# Design review: a nanobody against a DUF483 protein

The target was a DUF483 domain-containing protein from the Methanomada group.

Target sequence: MNAVESMEEIFKRIIVARNGKSNLNFIGVHIENMDDEIYNYILSRLIRQIDIVKKYNPKVRPAIDPMVSSELGVYSGLDFPEEYGALMGYPKCCIESFKSARFGIDNEHLKEAEEIKKEIKNDILENNKDVKEKVAIIMPSGFIPCSLKCKKAWERNLISIVSYKEYSLIQDLEAELFKELPHFHGAYNEYYEKILLL

Starting nanobody, numbered sequentially rather than by an antibody scheme: QVQLVESGGGLVQPGGSLRLSCVDSRSISDLTLYNWYRQAPGKERELVAALARDRVIYYADSVKGRFTISRDNAKNTVYLQMRDLKPEDTAVYYCNLNDLAGGKSSPWGQGTQVTVSS

Modelled complex:
Amino acid sequence: MNAVESMEEIFKRIIVARNGKSNLNFIGVHIENMDDEIYNYILSRLIRQIDIVKKYNPKVRPAIDPMVSSELGVYSGLDFPEEYGALMGYPKCCIESFKSARFGIDNEHLKEAEEIKKEIKNDILENNKDVKEKVAIIMPSGFIPCSLKCKKAWERNLISIVSYKEYSLIQDLEAELFKELPHFHGAYNEYYEKILLL
Amino acid sequence: QVQLVESGGGLVQPGGSLRLSCVDSRSISDLTLYNWYRQAPGKERELVAALARDRVIYYADSVKGRFTISRDNAKNTVYLQMRDLKPEDTAVYYCNLNDLAGGKSSPWGQGTQVTVSS
Repeated sequence: MNAVESMEEIFKRIIVARNGKSNLNFIGVHIENMDDEIYNYILSRLIRQIDIVKKYNPKVRPAIDPMVSSELGVYSGLDFPEEYGALMGYPKCCIESFKSARFGIDNEHLKEAEEIKKEIKNDILENNKDVKEKVAIIMPSGFIPCSLKCKKAWERNLISIVSYKEYSLIQDLEAELFKELPHFHGAYNEYYEKILLL
Repeated sequence: QVQLVESGGGLVQPGGSLRLSCVDSRSISDLTLYNWYRQAPGKERELVAALARDRVIYYADSVKGRFTISRDNAKNTVYLQMRDLKPEDTAVYYCNLNDLAGGKSSPWGQGTQVTVSS
């Protein structure tokens, strides 16, 4: 599922929840009972975000719009990580890891990044590859994987390694999102978590 | 003001077909979510199909493969093509929209009655 399709699936899950058809007992009920103006507002921001993402076609989808995430309760205390993770399409192993108090990129993730860095450097040296082909690990901001090597997260395009050109495209995408969909959540001005490899 | 008018309902035998129409008195916009709902007697109104721009977003499991939502921007009309109709499809059908740009949803119209009986 590409970045656009992934975000359209989230859009669909919100509509399904609004109409009482989801298995989301807490977030689903919140969406179902949401004031109509607020509901239409978050859909408006999400569909506009999807339109912008289409122009860039990134390897990894950005974090969904901070105003949308805020209305779904994710910034108010992370009360329902199982339901939020299901809504966002996160693997169950990553949700379980988060539940065990892994709320951010930690030392184990950093060790995994160093291992990946070494593997890439060896590949460049042994195969004469361009150093600009693999410059960063990219994830949606706020997604905390159980491991940077999580097979399911990679298969779902929630983690990828990007070239210099792809990294620059992601920066341009973030700039357009910030400009066209302004928000007042200053601490959440980034749409991607970026771990540099070089 | 957004005003939606449903039409195309009627009495049909099982296995029959009907096409419902929903006319938007304004113009169809790319920032609009169009919905078809139905309400059988004694039941809650349920979402049947939803269309955002040129993409079908949702079909209810009970109608998947039998119903098709579509739009004709030149006629300001959204359609629900119903095939292989069953008695359980008997309901009043309503269209509504979410104006995502303006943040408003349309009021419910009168609907159009679909009756499937042998």

Every structure and every effect on binding below came from a computational assessment of the interface, and none was measured.

## CDR3 and CDR2 side chains

In round 1, the predicted interaction with the target benefited greatly from p.Gly103His. The CDR3 glycine had offered only a backbone hydrogen bond to target Asn40, whereas histidine lay against target Glu37, Asn40 and Tyr41. Binder Ser105 also gained a backbone hydrogen bond to target Asp36. The ring probably covered helix surface that glycine could not reach. This design became the running best.

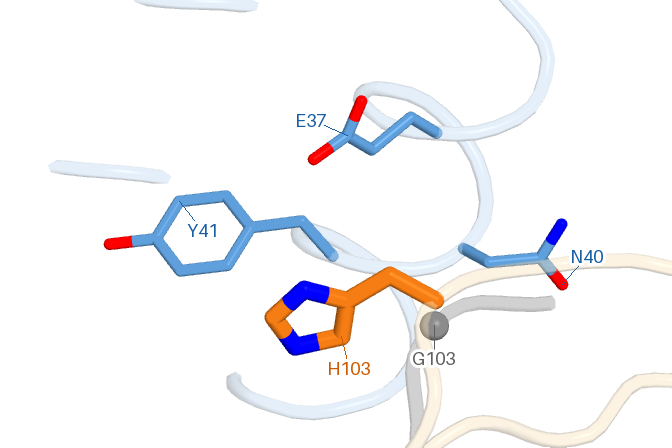
The p.Gly103His edit, with the old residue in gray, the new in orange, and target Glu37, Asn40 and Tyr41 in blue. Here and below, any dashes link polar atoms that lie close in one sampled model; the discussion ignores those that don't recur across predictions.

When p.Arg55Tyr was applied in round 2, binding was expected to persist about unchanged. This CDR2 position still touched target Glu8, but lost both its salt bridge there and its proximity to the like charge of target Lys54. The two effects may have cancelled, and the edit was not kept.

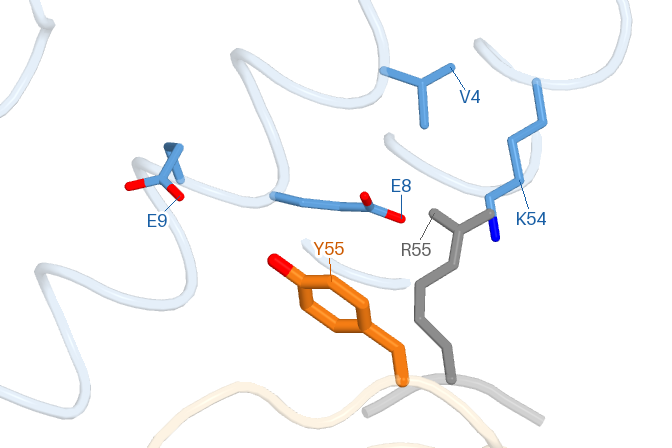
The p.Arg55Tyr edit beside target Val4, Glu8, Glu9 and Lys54.

Round 3 entered p.His103Lys, with a predicted effect unfavorable for binding. Lysine reached target Glu37 and Tyr41 but not Asn40, suggesting that contact with Asn40 was part of the histidine's value. His103 stayed.

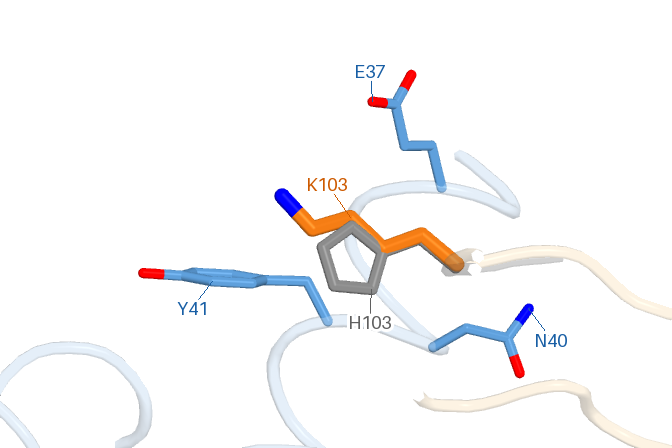
The p.His103Lys edit beside target Glu37, Asn40 and Tyr41.

For p.Ala101Glu with p.Ser105Thr, round 4 computed tighter binding. Binder Ala101 had no consistent partner, while glutamate grazed the oppositely charged target Arg48. Threonine added a methyl group and preserved serine's hydrogen bonds to target Asp36 and Asn40, though binder Leu100 lost contact with Asn40. Neither edit could be credited alone, and both joined the running best.

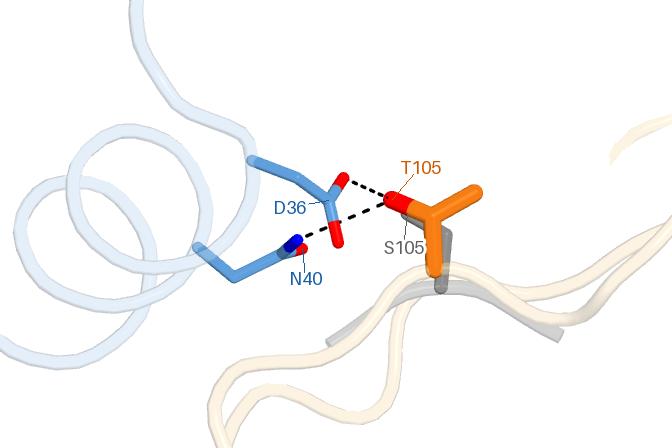
The p.Ser105Thr edit beside target Asp36 and Asn40.

For the round 5 variant, combining p.Ala52Gly, p.Tyr58Gly, p.Lys104Arg and p.Thr105Ser, predicted binding deteriorated sharply. The nanobody could not be placed reliably, so its new contacts were unknown. Previously, binder Tyr58 had rested on target Val16, Ala52 had brushed target Ile47, and Lys104 and Thr105 had faced target Asp36 and Asn40. The glycines may have removed packing and loosened CDR2. All four edits were dropped.

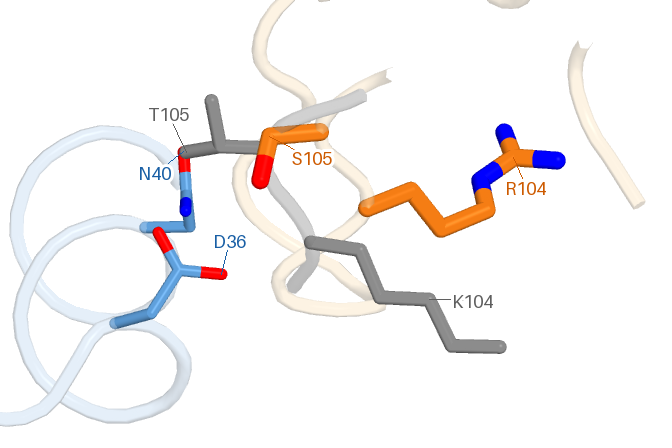
The p.Thr105Ser and p.Lys104Arg edits near target Asp36 and Asn40, with the variant laid onto the earlier pose.

Round 6 combined p.Arg53Gly, p.Ile57Leu, p.Tyr58Leu and p.His103Gly, and the modelled interaction suffered badly. Binder position 53 lost target Ile47 and its salt bridge to target Asp51, which binder Arg55 took over. The new leucines at 57 and 58 met target Phe11 and Ile15, respectively. Binder Gly103 surrendered the packing gained in round 1, and Leu100 and Thr105 lost backbone hydrogen bonds. Either loop could have been responsible, and nothing was kept.

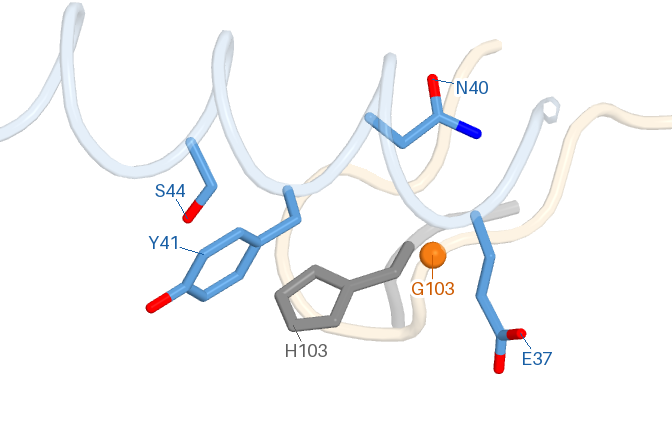
The p.His103Gly edit beside target Glu37, Asn40, Tyr41 and Ser44.

With p.Ala52Ile applied in round 7, binding was expected to strengthen. Both side chains only skimmed target Ile47, and binder Leu100 lost its contact with that residue, so the contacts did not explain the gain. Ile52 entered the running best.

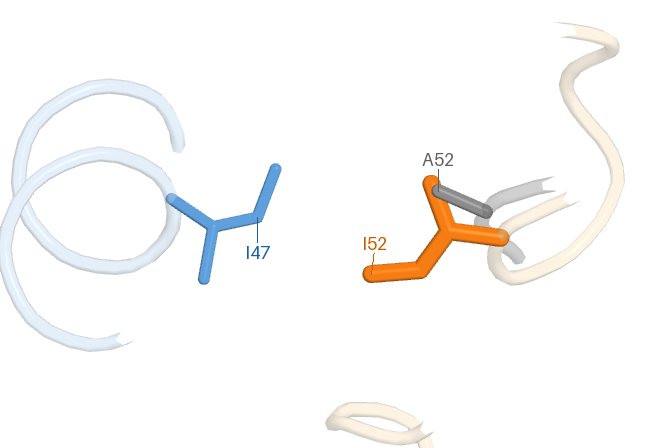
The p.Ala52Ile edit beside target Ile47.

The round 8 entry, p.His103Asn, was predicted to be about neutral for binding. Like histidine and unlike lysine, asparagine met all of target Glu37, Asn40 and Tyr41, while binder Ile52 settled against target Ile47. Covering the patch therefore seemed to matter more than having a ring. His103 was retained.

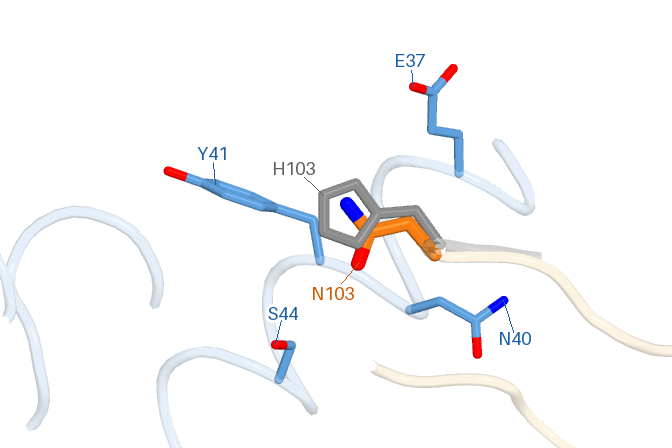
The p.His103Asn edit beside target Glu37, Asn40, Tyr41 and Ser44.

For p.Leu31Gly, p.Arg53Lys, p.Arg55Leu and p.Thr105Val, round 9 computed much weaker binding. Binder Gly31 lost a glancing contact with target Ile47. Lys53 preserved the salt bridge to target Asp51, but Leu55 could not form one with target Glu8. Val105 lacked threonine's hydroxyl and lost the hydrogen bonds to target Asp36 and Asn40, a plausible cost that was never isolated. The set was discarded.

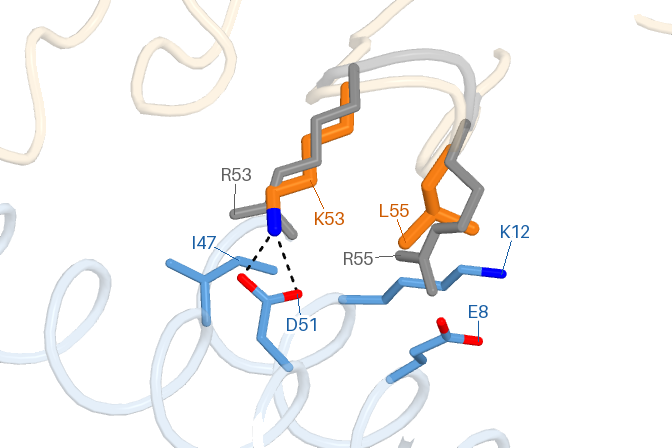
The p.Arg53Lys and p.Arg55Leu edits among target Glu8, Lys12, Ile47 and Asp51.

## CDR3 along the target helix from Asn40 to Arg48

For the round 10 variant, carrying p.Ile57Leu, p.Tyr58Phe, p.Asp99Leu and p.Leu100Met, predicted binding deteriorated greatly. Binder Phe58 and Leu99 kept their predecessors' contacts, while Leu57 lost target Lys12. Met100 still touched target Leu43 and Ser44 and reached Ile47, but gave up Asn40 and the backbone hydrogen bond to Ser44. The longer side chain may have seated CDR3 less well. None of the edits was carried forward.

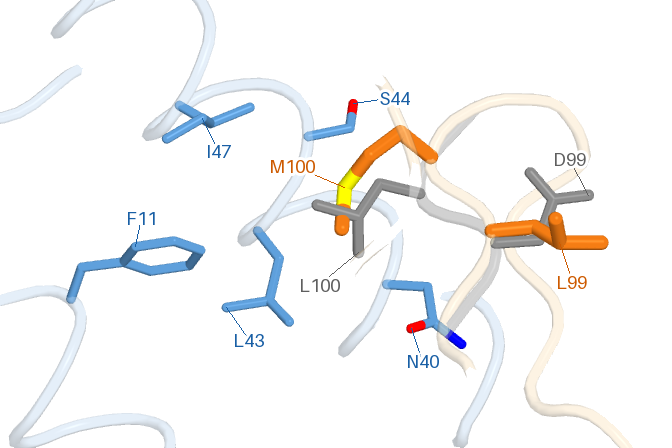
The p.Leu100Met and p.Asp99Leu edits among target Phe11, Asn40, Leu43, Ser44 and Ile47.

Round 11 tested p.Leu100Phe alone, and the modelled interaction suffered. The ring added contact with target Phe11, but the backbone hydrogen bond to target Ser44 disappeared and binder His103 came away from target Asn40. Extra hydrophobic bulk apparently did not repay the disturbed fit, and Leu100 stayed.

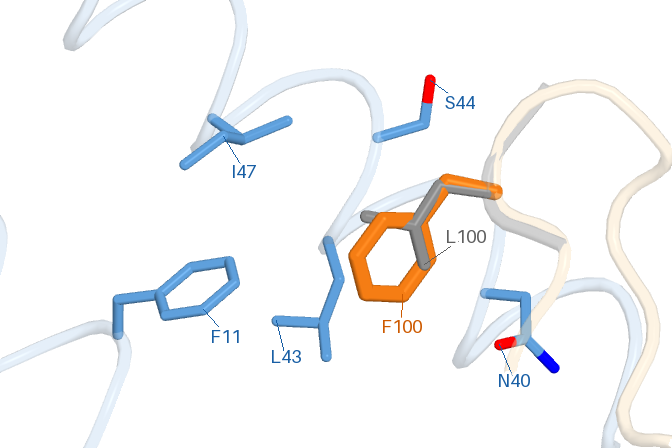
The p.Leu100Phe edit among target Phe11, Asn40, Leu43, Ser44 and Ile47.

When p.Glu101Asp was applied in round 12, binding was expected to remain much the same. Binder Glu101 by then had no lasting contact with the target, and neither did the shorter aspartate, which probably explained the tolerance. Glu101 remained.

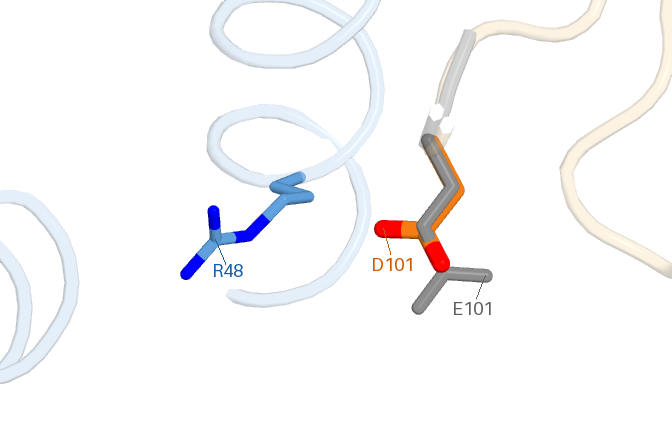
The p.Glu101Asp edit near target Arg48.

## CDR1 and its neighboring loops

Round 13 entered p.Leu33Arg with p.Ile57Leu, and the predicted effect was strongly unfavorable. Binder position 33 traded packing against target Ile15 for a hydrogen bond to target Asn40, while position 57 moved from target Phe11 and Lys12 to Ile15, Leu43 and Asn19. The nanobody shifted, pulling its framework Tyr37 and Leu47 off target Asn19. A charge may have been ill suited to this hydrophobic patch, but the edits were not separated. Both were dropped.

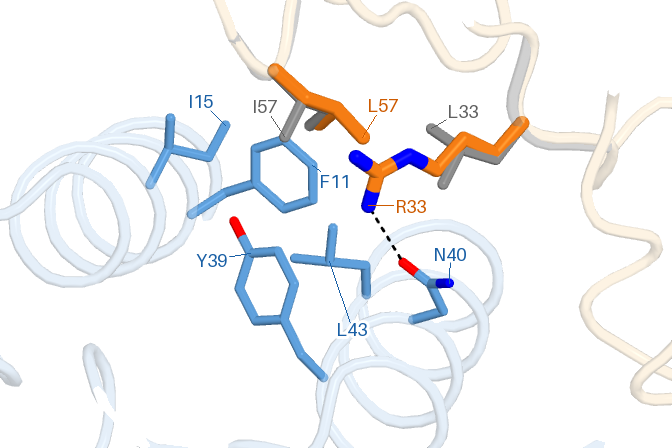
The p.Ile57Leu and p.Leu33Arg edits near target Phe11, Ile15, Asn40 and Leu43, with the old binder laid onto the new pose.

For p.Leu31Met, p.Leu33Ile, p.Arg55Val and p.Val56Pro, round 14 computed tighter binding. Binder Met31 lay against target Ile47 and Arg48, where leucine had hardly reached Ile47. Position 33 moved from target Ile15 to Phe11, which binder Ile57 released. Val55 gave up the salt bridge to target Glu8, and position 56 stayed clear of the target. Better CDR1 packing was one possible explanation, and a stiffer CDR2 another. All four edits joined the running best.

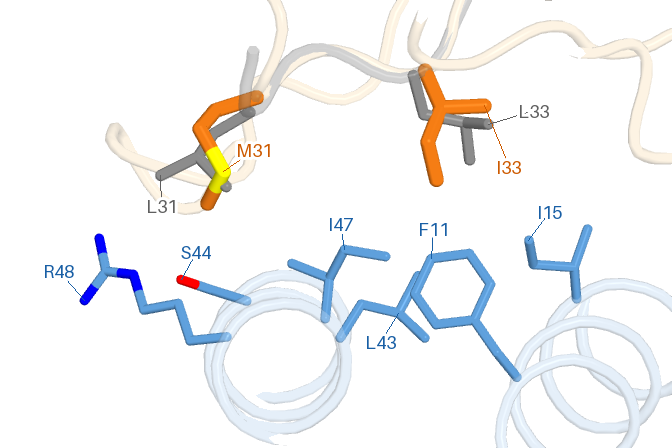
The p.Leu33Ile and p.Leu31Met edits among target Phe11, Ile15, Ile47 and Arg48.

For the p.Asn98Arg variant in round 15, predicted binding deteriorated steeply. The CDR3 asparagine had hydrogen-bonded to target Asn40. In a different pose, arginine instead paired with target Glu8, close to the like charge of target Lys54. The original arrangement probably could not accommodate a long, charged side chain, and Asn98 stayed.

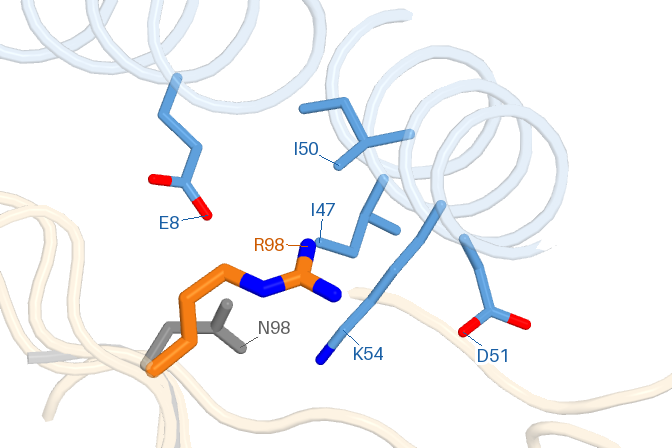
The p.Asn98Arg edit near target Glu8, Asp51 and Lys54, with the old binder laid onto the new pose.

## The whole interface

The best design came from round 14, with a confidently modelled interface and far better predicted binding than the start. It carried p.Leu31Met, p.Leu33Ile, p.Ala52Ile, p.Arg55Val, p.Val56Pro, p.Ala101Glu, p.Gly103His and p.Ser105Thr.

Final sequence: QVQLVESGGGLVQPGGSLRLSCVDSRSISDMTIYNWYRQAPGKERELVAALIRDVPIYYADSVKGRFTISRDNAKNTVYLQMRDLKPEDTAVYYCNLNDLEGHKTSPWGQGTQVTVSS

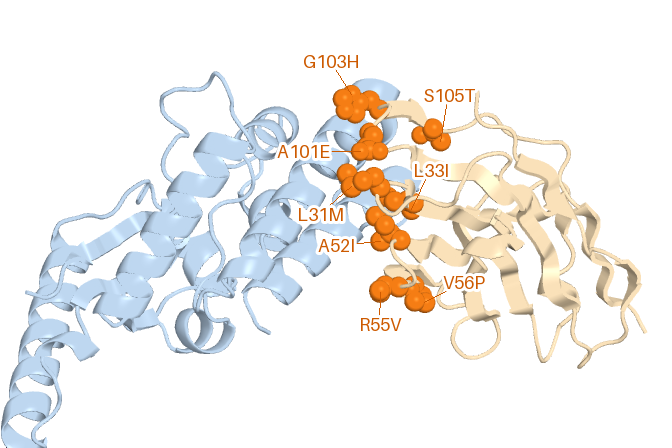
The final complex, with the target in pale blue, the binder in pale orange, and side chains that differ from the start as orange spheres.

The predictions favored a CDR3 gathered around target Asn40. That meant histidine or asparagine at binder position 103, leucine at 100 against target Leu43 and Ser44, a small amide at 98, and probably a hydroxyl at 105 for target Asp36.

They also favored hydrophobic side chains toward target Phe11 and Ile47: isoleucine at binder position 52 and, on grouped evidence only, methionine at 31 and isoleucine at 33. The best design retained binder Arg53 paired with target Asp51, Ile57 against target Lys12 and Tyr58 against target Val16. In its framework, Tyr37 and Leu47 met target Asn19, and Glu46 paired with target Lys21. Binder positions 55 and 101 tolerated some change.

The predictions disfavored arginine at binder position 98, phenylalanine at 100, and glycine or lysine at 103. Arginine at 33, leucine at 57 and new glycines in CDR2 were also suspect, although each appeared only alongside other edits.